# Editing a nanobody against LP1G.18

The target is LP1G.18, from Lysinibacillus: MILVINEKESAVLALHLAIMRKSYKKLIKRDYKARRDVLMQSYDYLLEMVKEAVESENEVNEVHLDELDREVLCAVLSSYVDKLGEIDLNEEMIEQLQTMKELELRCKELMQCEHETA

The starting nanobody, numbered sequentially along its chain: QVQLQESGGGLVQAGGSLRLSCAASGSSIRNLDIGWYRQAPGKEREFVAGIFFGNITFYADSVKGRFTISRDNAKNTVYLQMNSLKPEDTAVYYCAVATDDSDVVFFGDEAFYNYWGQGTQVTVSS

Nothing here is measured in a lab: every structure and outcome is a computed prediction.

## Design 1

Does F53I/I56L/F58L reduce predicted binding to the target?

Result: Yes, sharply, so the starting sequence remains the working design.

In the binder's CDR2, Phe53 lies against target Ala18, Arg21 and Leu47, Ile56 against Ala14, Leu15, Ala18 and Lys51, and Phe58 against Leu15. The variant has no reliable placement. Its side chains are still hydrophobic, so shape probably matters, though no single edit can be blamed.

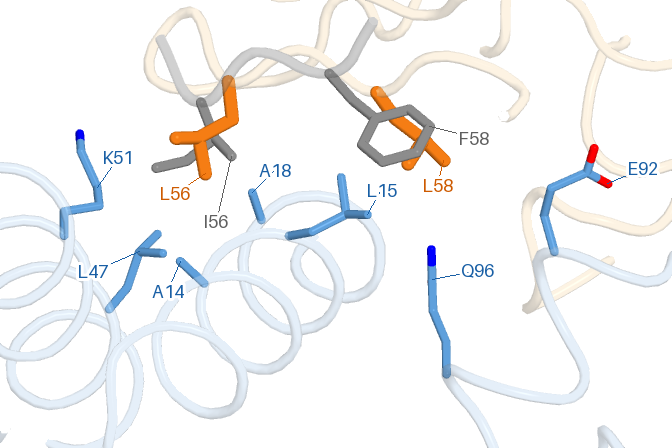
I56L and F58L near target Leu15, Ala18 and Lys51, with old side chains gray, new ones orange and target residues blue. Throughout, dashed lines are the polar contacts of just the one model drawn; the text follows the consensus of the predictions, so the two can differ.

## Design 2

Is the D33E variant predicted to bind worse than the working design?

Result: Yes, worse, and it is dropped.

Asp33 in CDR1 forms a salt bridge with target Lys22. Glutamate keeps the charge and adds one methylene, yet the pose becomes uncertain. Reach may matter here as well as charge.

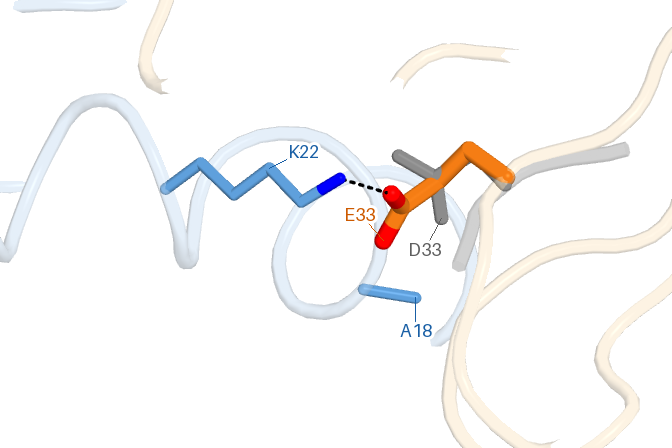
D33E beside target Ala18 and Lys22.

## Design 3

Is D33I harmful or helpful to modelled binding?

Result: Very harmful, apparently. Asp33 stays.

Isoleucine cannot form the salt bridge to target Lys22, and again no dependable pose emerges. Together, the two substitutions suggest that a short acid suits this spot.

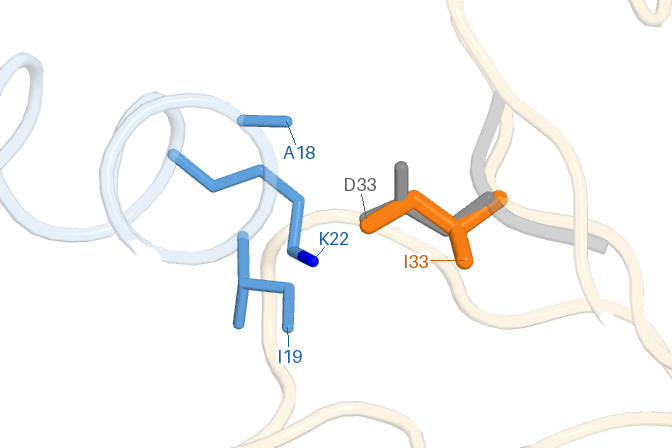
D33I, laid onto the earlier pose, with target Ala18, Ile19 and Lys22.

## Design 4

Suppose the budget covers only variants expected to improve binding. Does F58Y/S102N/V105I qualify?

Result: It qualifies. Predicted binding goes up, and this becomes the working design.

Tyr58 keeps the old ring's contact with target Leu15 and also reaches Gln96, forming a hydrogen bond. In CDR3, Ile105 adds target Tyr80 to valine's contacts with Met20 and Lys83. Ser102 only grazes target Lys26, and Asn102 grazes both Lys22 and Lys26. The new hydrogen bond and extra packing are both plausible contributors, but the three edits cannot be separated.

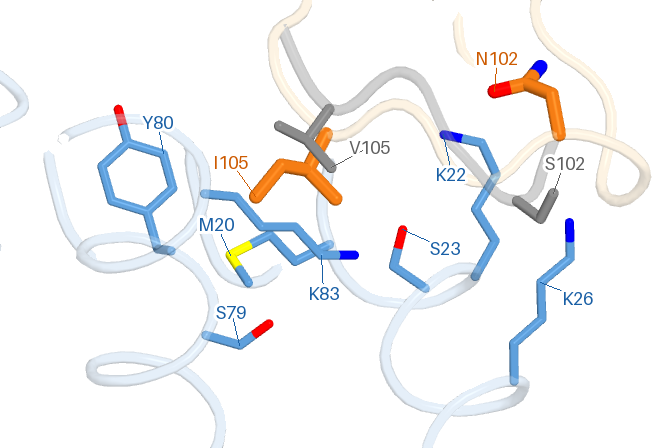
V105I and S102N near target Met20, Lys22, Lys26, Tyr80 and Lys83.

## Design 5

How does D100E/D103G/F107G affect the computed favorability of binding?

Result: It goes far down, and the edits are discarded.

In CDR3, Asp100 and Asp103 sit at the fringe of a lysine-rich stretch that includes target Lys26, while Phe107 covers target Leu15 and Ile19. The variant finds no convincing pose. Losing the ring, losing a charge or loosening the loop with two glycines could each contribute.

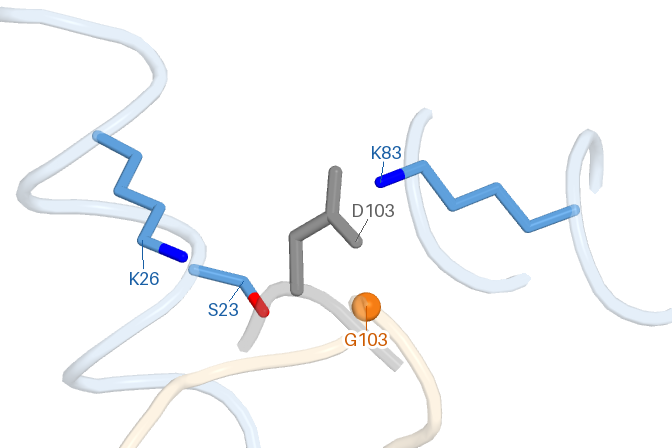
D103G, laid onto the earlier pose, with target Ser23, Lys26 and Lys83.

## Design 6

Does I56M/D100G/F106W weaken predicted binding?

Result: Yes, greatly. The working design is unchanged.

Met56 keeps most of isoleucine's contacts but loses target Leu15. In CDR3, Phe106 rests on target Leu84 and Met93, whereas the larger Trp106 meets His16, Met93 and Gln96. Gly100 gains a backbone hydrogen bond to target Lys26, and binder Asn31 gains one to Lys22. The altered hydrophobic fit may outweigh those bonds, though the responsible edit is unknown.

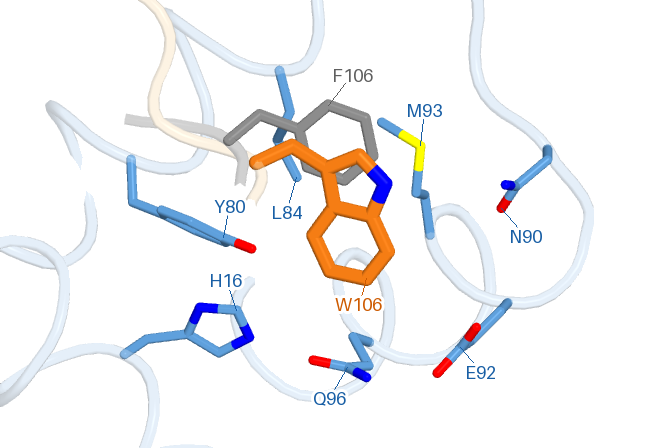
F106W among target His16, Leu84, Met93 and Gln96.

## Design 7

Is N102D expected to bind worse than the working design?

Result: Yes, far worse, so Asn102 stays.

This CDR3 residue goes from brushing target Lys22 and Lys26 to brushing Ser23 and Lys26, which does little to explain the drop. An acid near lysines looks attractive, but no salt bridge appears. One possibility is that four consecutive aspartates, at binder positions 100 to 103, repel one another and distort the loop.

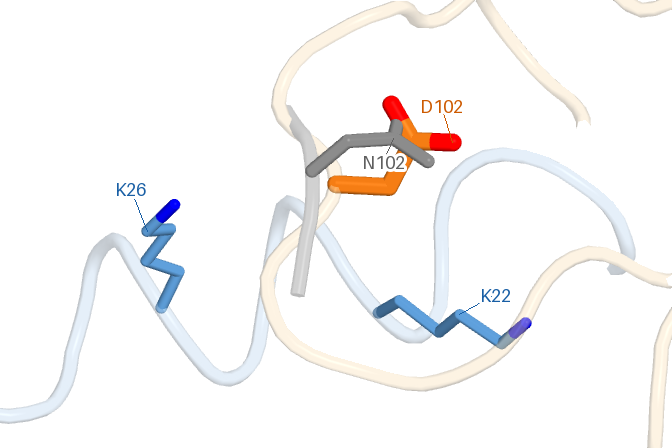
N102D near target Lys22 and Lys26.

## Design 8

Does F53L harm or help predicted binding?

Result: It appears to do major harm, and is rejected.

With leucine replacing the CDR2 ring that spans target Ala18, Arg21 and Leu47, the binder has no trustworthy pose. A flat aromatic face can cover both hydrophobic groups and the stem of an arginine, which a smaller branched side chain probably does less well. That fits Design 1, which has isoleucine here.

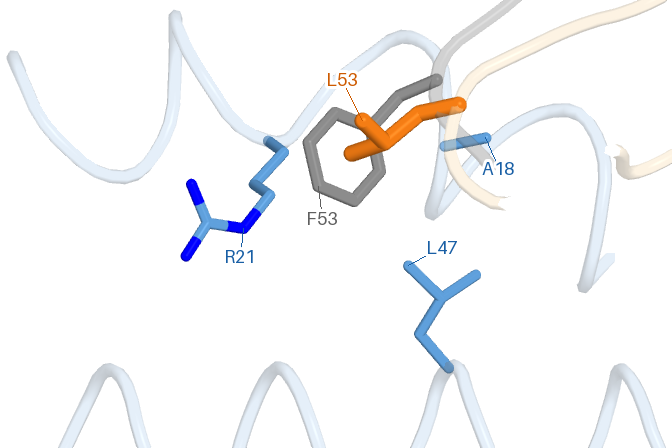
F53L beside target Ala18, Arg21 and Leu47.

## Design 9

If only predicted gains in binding are worth paying for, does F106N qualify?

Result: It does. Modelled binding rises, and Asn106 joins the working design.

Phe106 leans on target Leu84 and Met93, while the smaller, polar asparagine only skims Leu84, Leu89 and Met93. Meanwhile, binder Ile105 gains contact with Leu84. Removing the ring may let its neighbor settle closer, so a residue that touches the target is not necessarily the best occupant of its position.

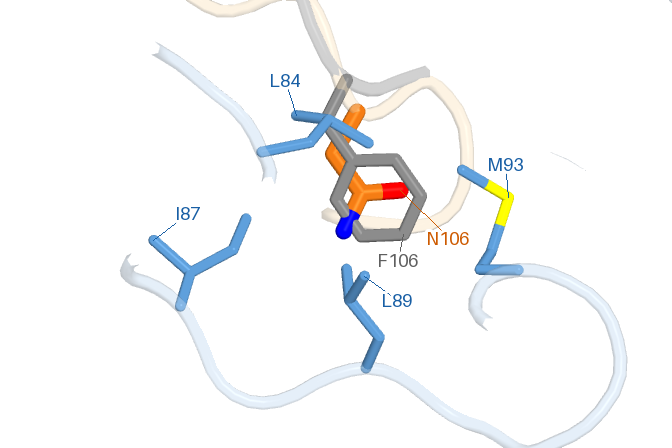
F106N near target Leu84, Ile87, Leu89 and Met93.

## Design 10

What does G108L do to the computed favorability of binding?

Result: It goes up substantially, and Leu108 is carried forward.

Gly108 in CDR3 has no consistent contact, whereas leucine nestles against target Glu92 and Met93. Binder Asn106 now packs against Met93 too, and framework Asp61 is no longer close to the like charge of target Glu92. Leucine probably covers unused surface, and replacing glycine may also steady the loop.

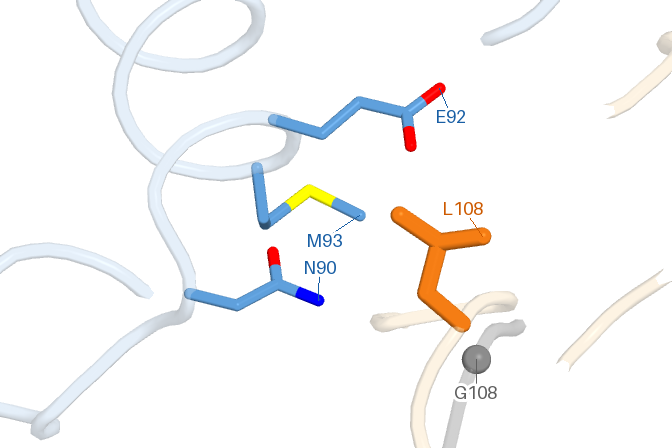
G108L with target Asn90, Glu92 and Met93.

## Design 11

Does A98Y reduce modelled binding?

Result: Yes, by a wide margin. Ala98 stays.

Ala98, at the start of CDR3, hardly reaches target Lys22. Tyrosine presses against that lysine and makes a backbone hydrogen bond with it, and binder Asp100 also packs there. However, binder Tyr58 loses the hydrogen bond and packing it has by now established with target Glu92. The added bulk may shift the binder, trading a local gain for a loss elsewhere.

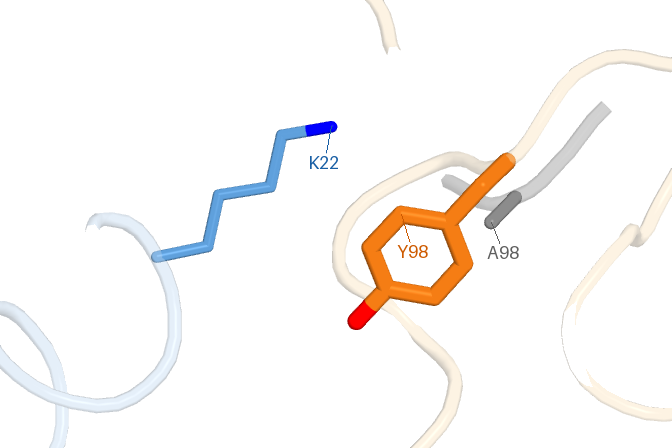
A98Y beside target Lys22.

## Design 12

Is the F52E variant a worse predicted binder than the working design?

Result: Yes, much worse, and it is set aside.

Phe52 in CDR2 covers target Leu15 and Ile19. With glutamate, the complex cannot be placed with confidence. The likely cost is twofold: the ring's packing disappears, and a charge faces greasy side chains that cannot compensate for stripping away its water.

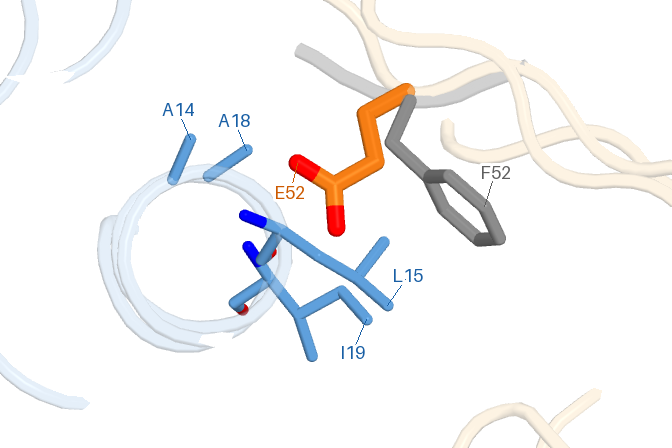
F52E, laid onto the earlier pose, with target Ala14, Leu15, Ala18 and Ile19.

## Design 13

Is D101H harmful or helpful in the prediction?

Result: Strongly harmful, it seems, so Asp101 remains.

Asp101 in CDR3 makes only glancing contact with target Lys26, and histidine is similarly marginal against Ile19, Lys22 and Ser23. The larger changes are nearby: the salt bridge to Lys26 passes from binder Asp103 to Asp100, and Ile105 loses target Met20. Asp101 may therefore help hold the loop in shape.

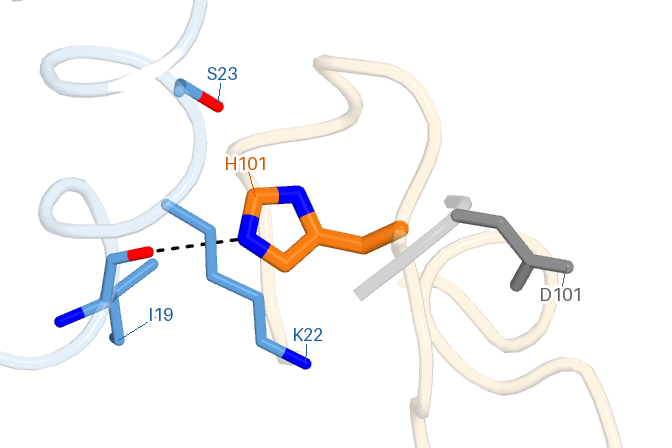
D101H near target Ile19, Lys22 and Ser23, with the old binder laid onto the new pose.

## Design 14

On a budget reserved for improvements in predicted binding, does N106S make the cut?

Result: It doesn't. Expected binding falls steeply, and Asn106 is kept.

Asparagine sits against target Met93, while serine merely brushes Ile87. Binder Thr99 loses its backbone hydrogen bond to target Lys22, Ile105 loses Tyr80, and Phe107 loses His16. Binder Asp61 also returns near target Glu92. Smaller is evidently not always better here: asparagine may support the loop while leaving its neighbors room.

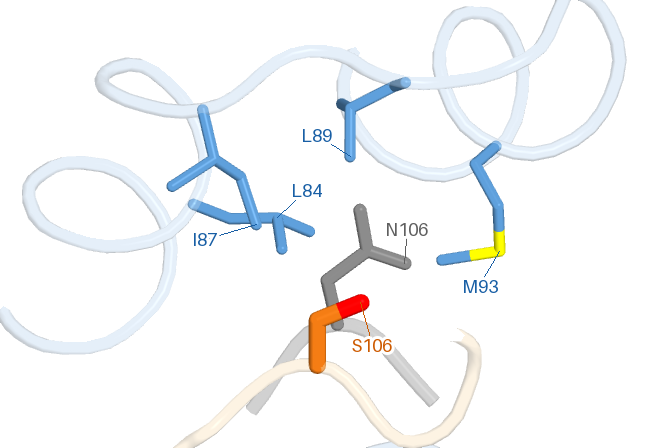
N106S near target Leu84, Ile87, Leu89 and Met93.

## Design 15

How is the predicted favorability of binding affected by I105G?

Result: It drops sharply, so Ile105 stays.

This CDR3 isoleucine fits among target Met20, Tyr80, Lys83 and Leu84. Glycine gives up all that packing and makes a backbone hydrogen bond to Tyr80, probably a poor exchange for a buried hydrophobic side chain.

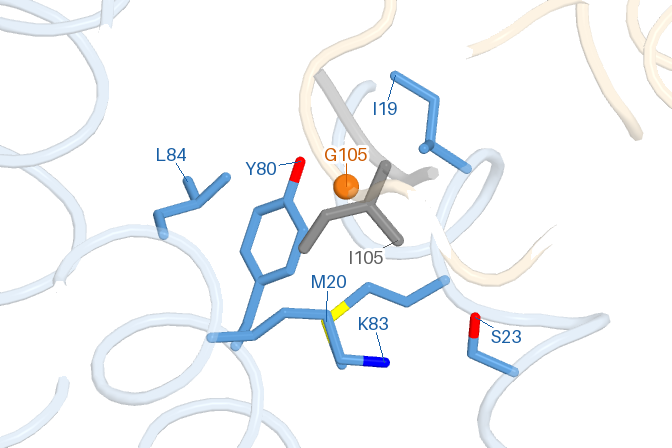
I105G among target Met20, Tyr80, Lys83 and Leu84.

## The best design

Design 10 is the best overall, carrying F58Y/S102N/V105I/F106N/G108L. Its interface is modelled with confidence, and it is predicted to bind far better than the starting nanobody.

Its sequence: QVQLQESGGGLVQAGGSLRLSCAASGSSIRNLDIGWYRQAPGKEREFVAGIFFGNITYYADSVKGRFTISRDNAKNTVYLQMNSLKPEDTAVYYCAVATDDNDVINFLDEAFYNYWGQGTQVTVSS

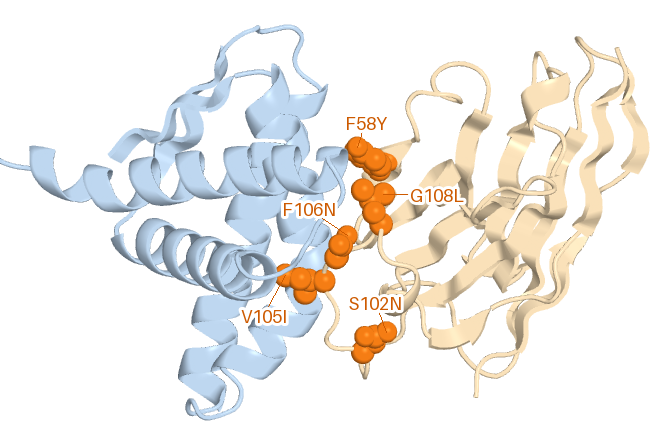
The whole final complex, with the target pale blue, the binder pale orange and side chains that differ from the start as orange spheres.

## What this target wants from a binder

The predictions favor broad hydrophobic cover of the target helix bearing Leu15, Ala18 and Ile19. Binder Phe52, Phe53, Ile56, Tyr58, Phe107 and Phe112 supply it, and single edits support keeping the rings at 52 and 53. Tyr58 also hydrogen-bonds to target Glu92 and Gln96.

On the neighboring surface, they favor aliphatic side chains: binder Ile105 among target Met20, Tyr80, Lys83 and Leu84, and Leu108 against Glu92 and Met93. Between them, at 106, asparagine does better than phenylalanine or serine.

The target's lysines take polar partners. Binder Asp103 forms a salt bridge with Lys26, while the backbones of Gly54, Thr99 and Asp100 bond to Lys51, Lys22 and Lys26, respectively. Aspartate is also preferred at 101 and at 33, although the latter's early salt bridge is not among the final design's main contacts.

The predictions argue against a charge at binder position 52, another acid at 102, a bulky ring at 98 and glycine at 105 or 108. They favor edits that add contact while preserving the fit of the surrounding loops.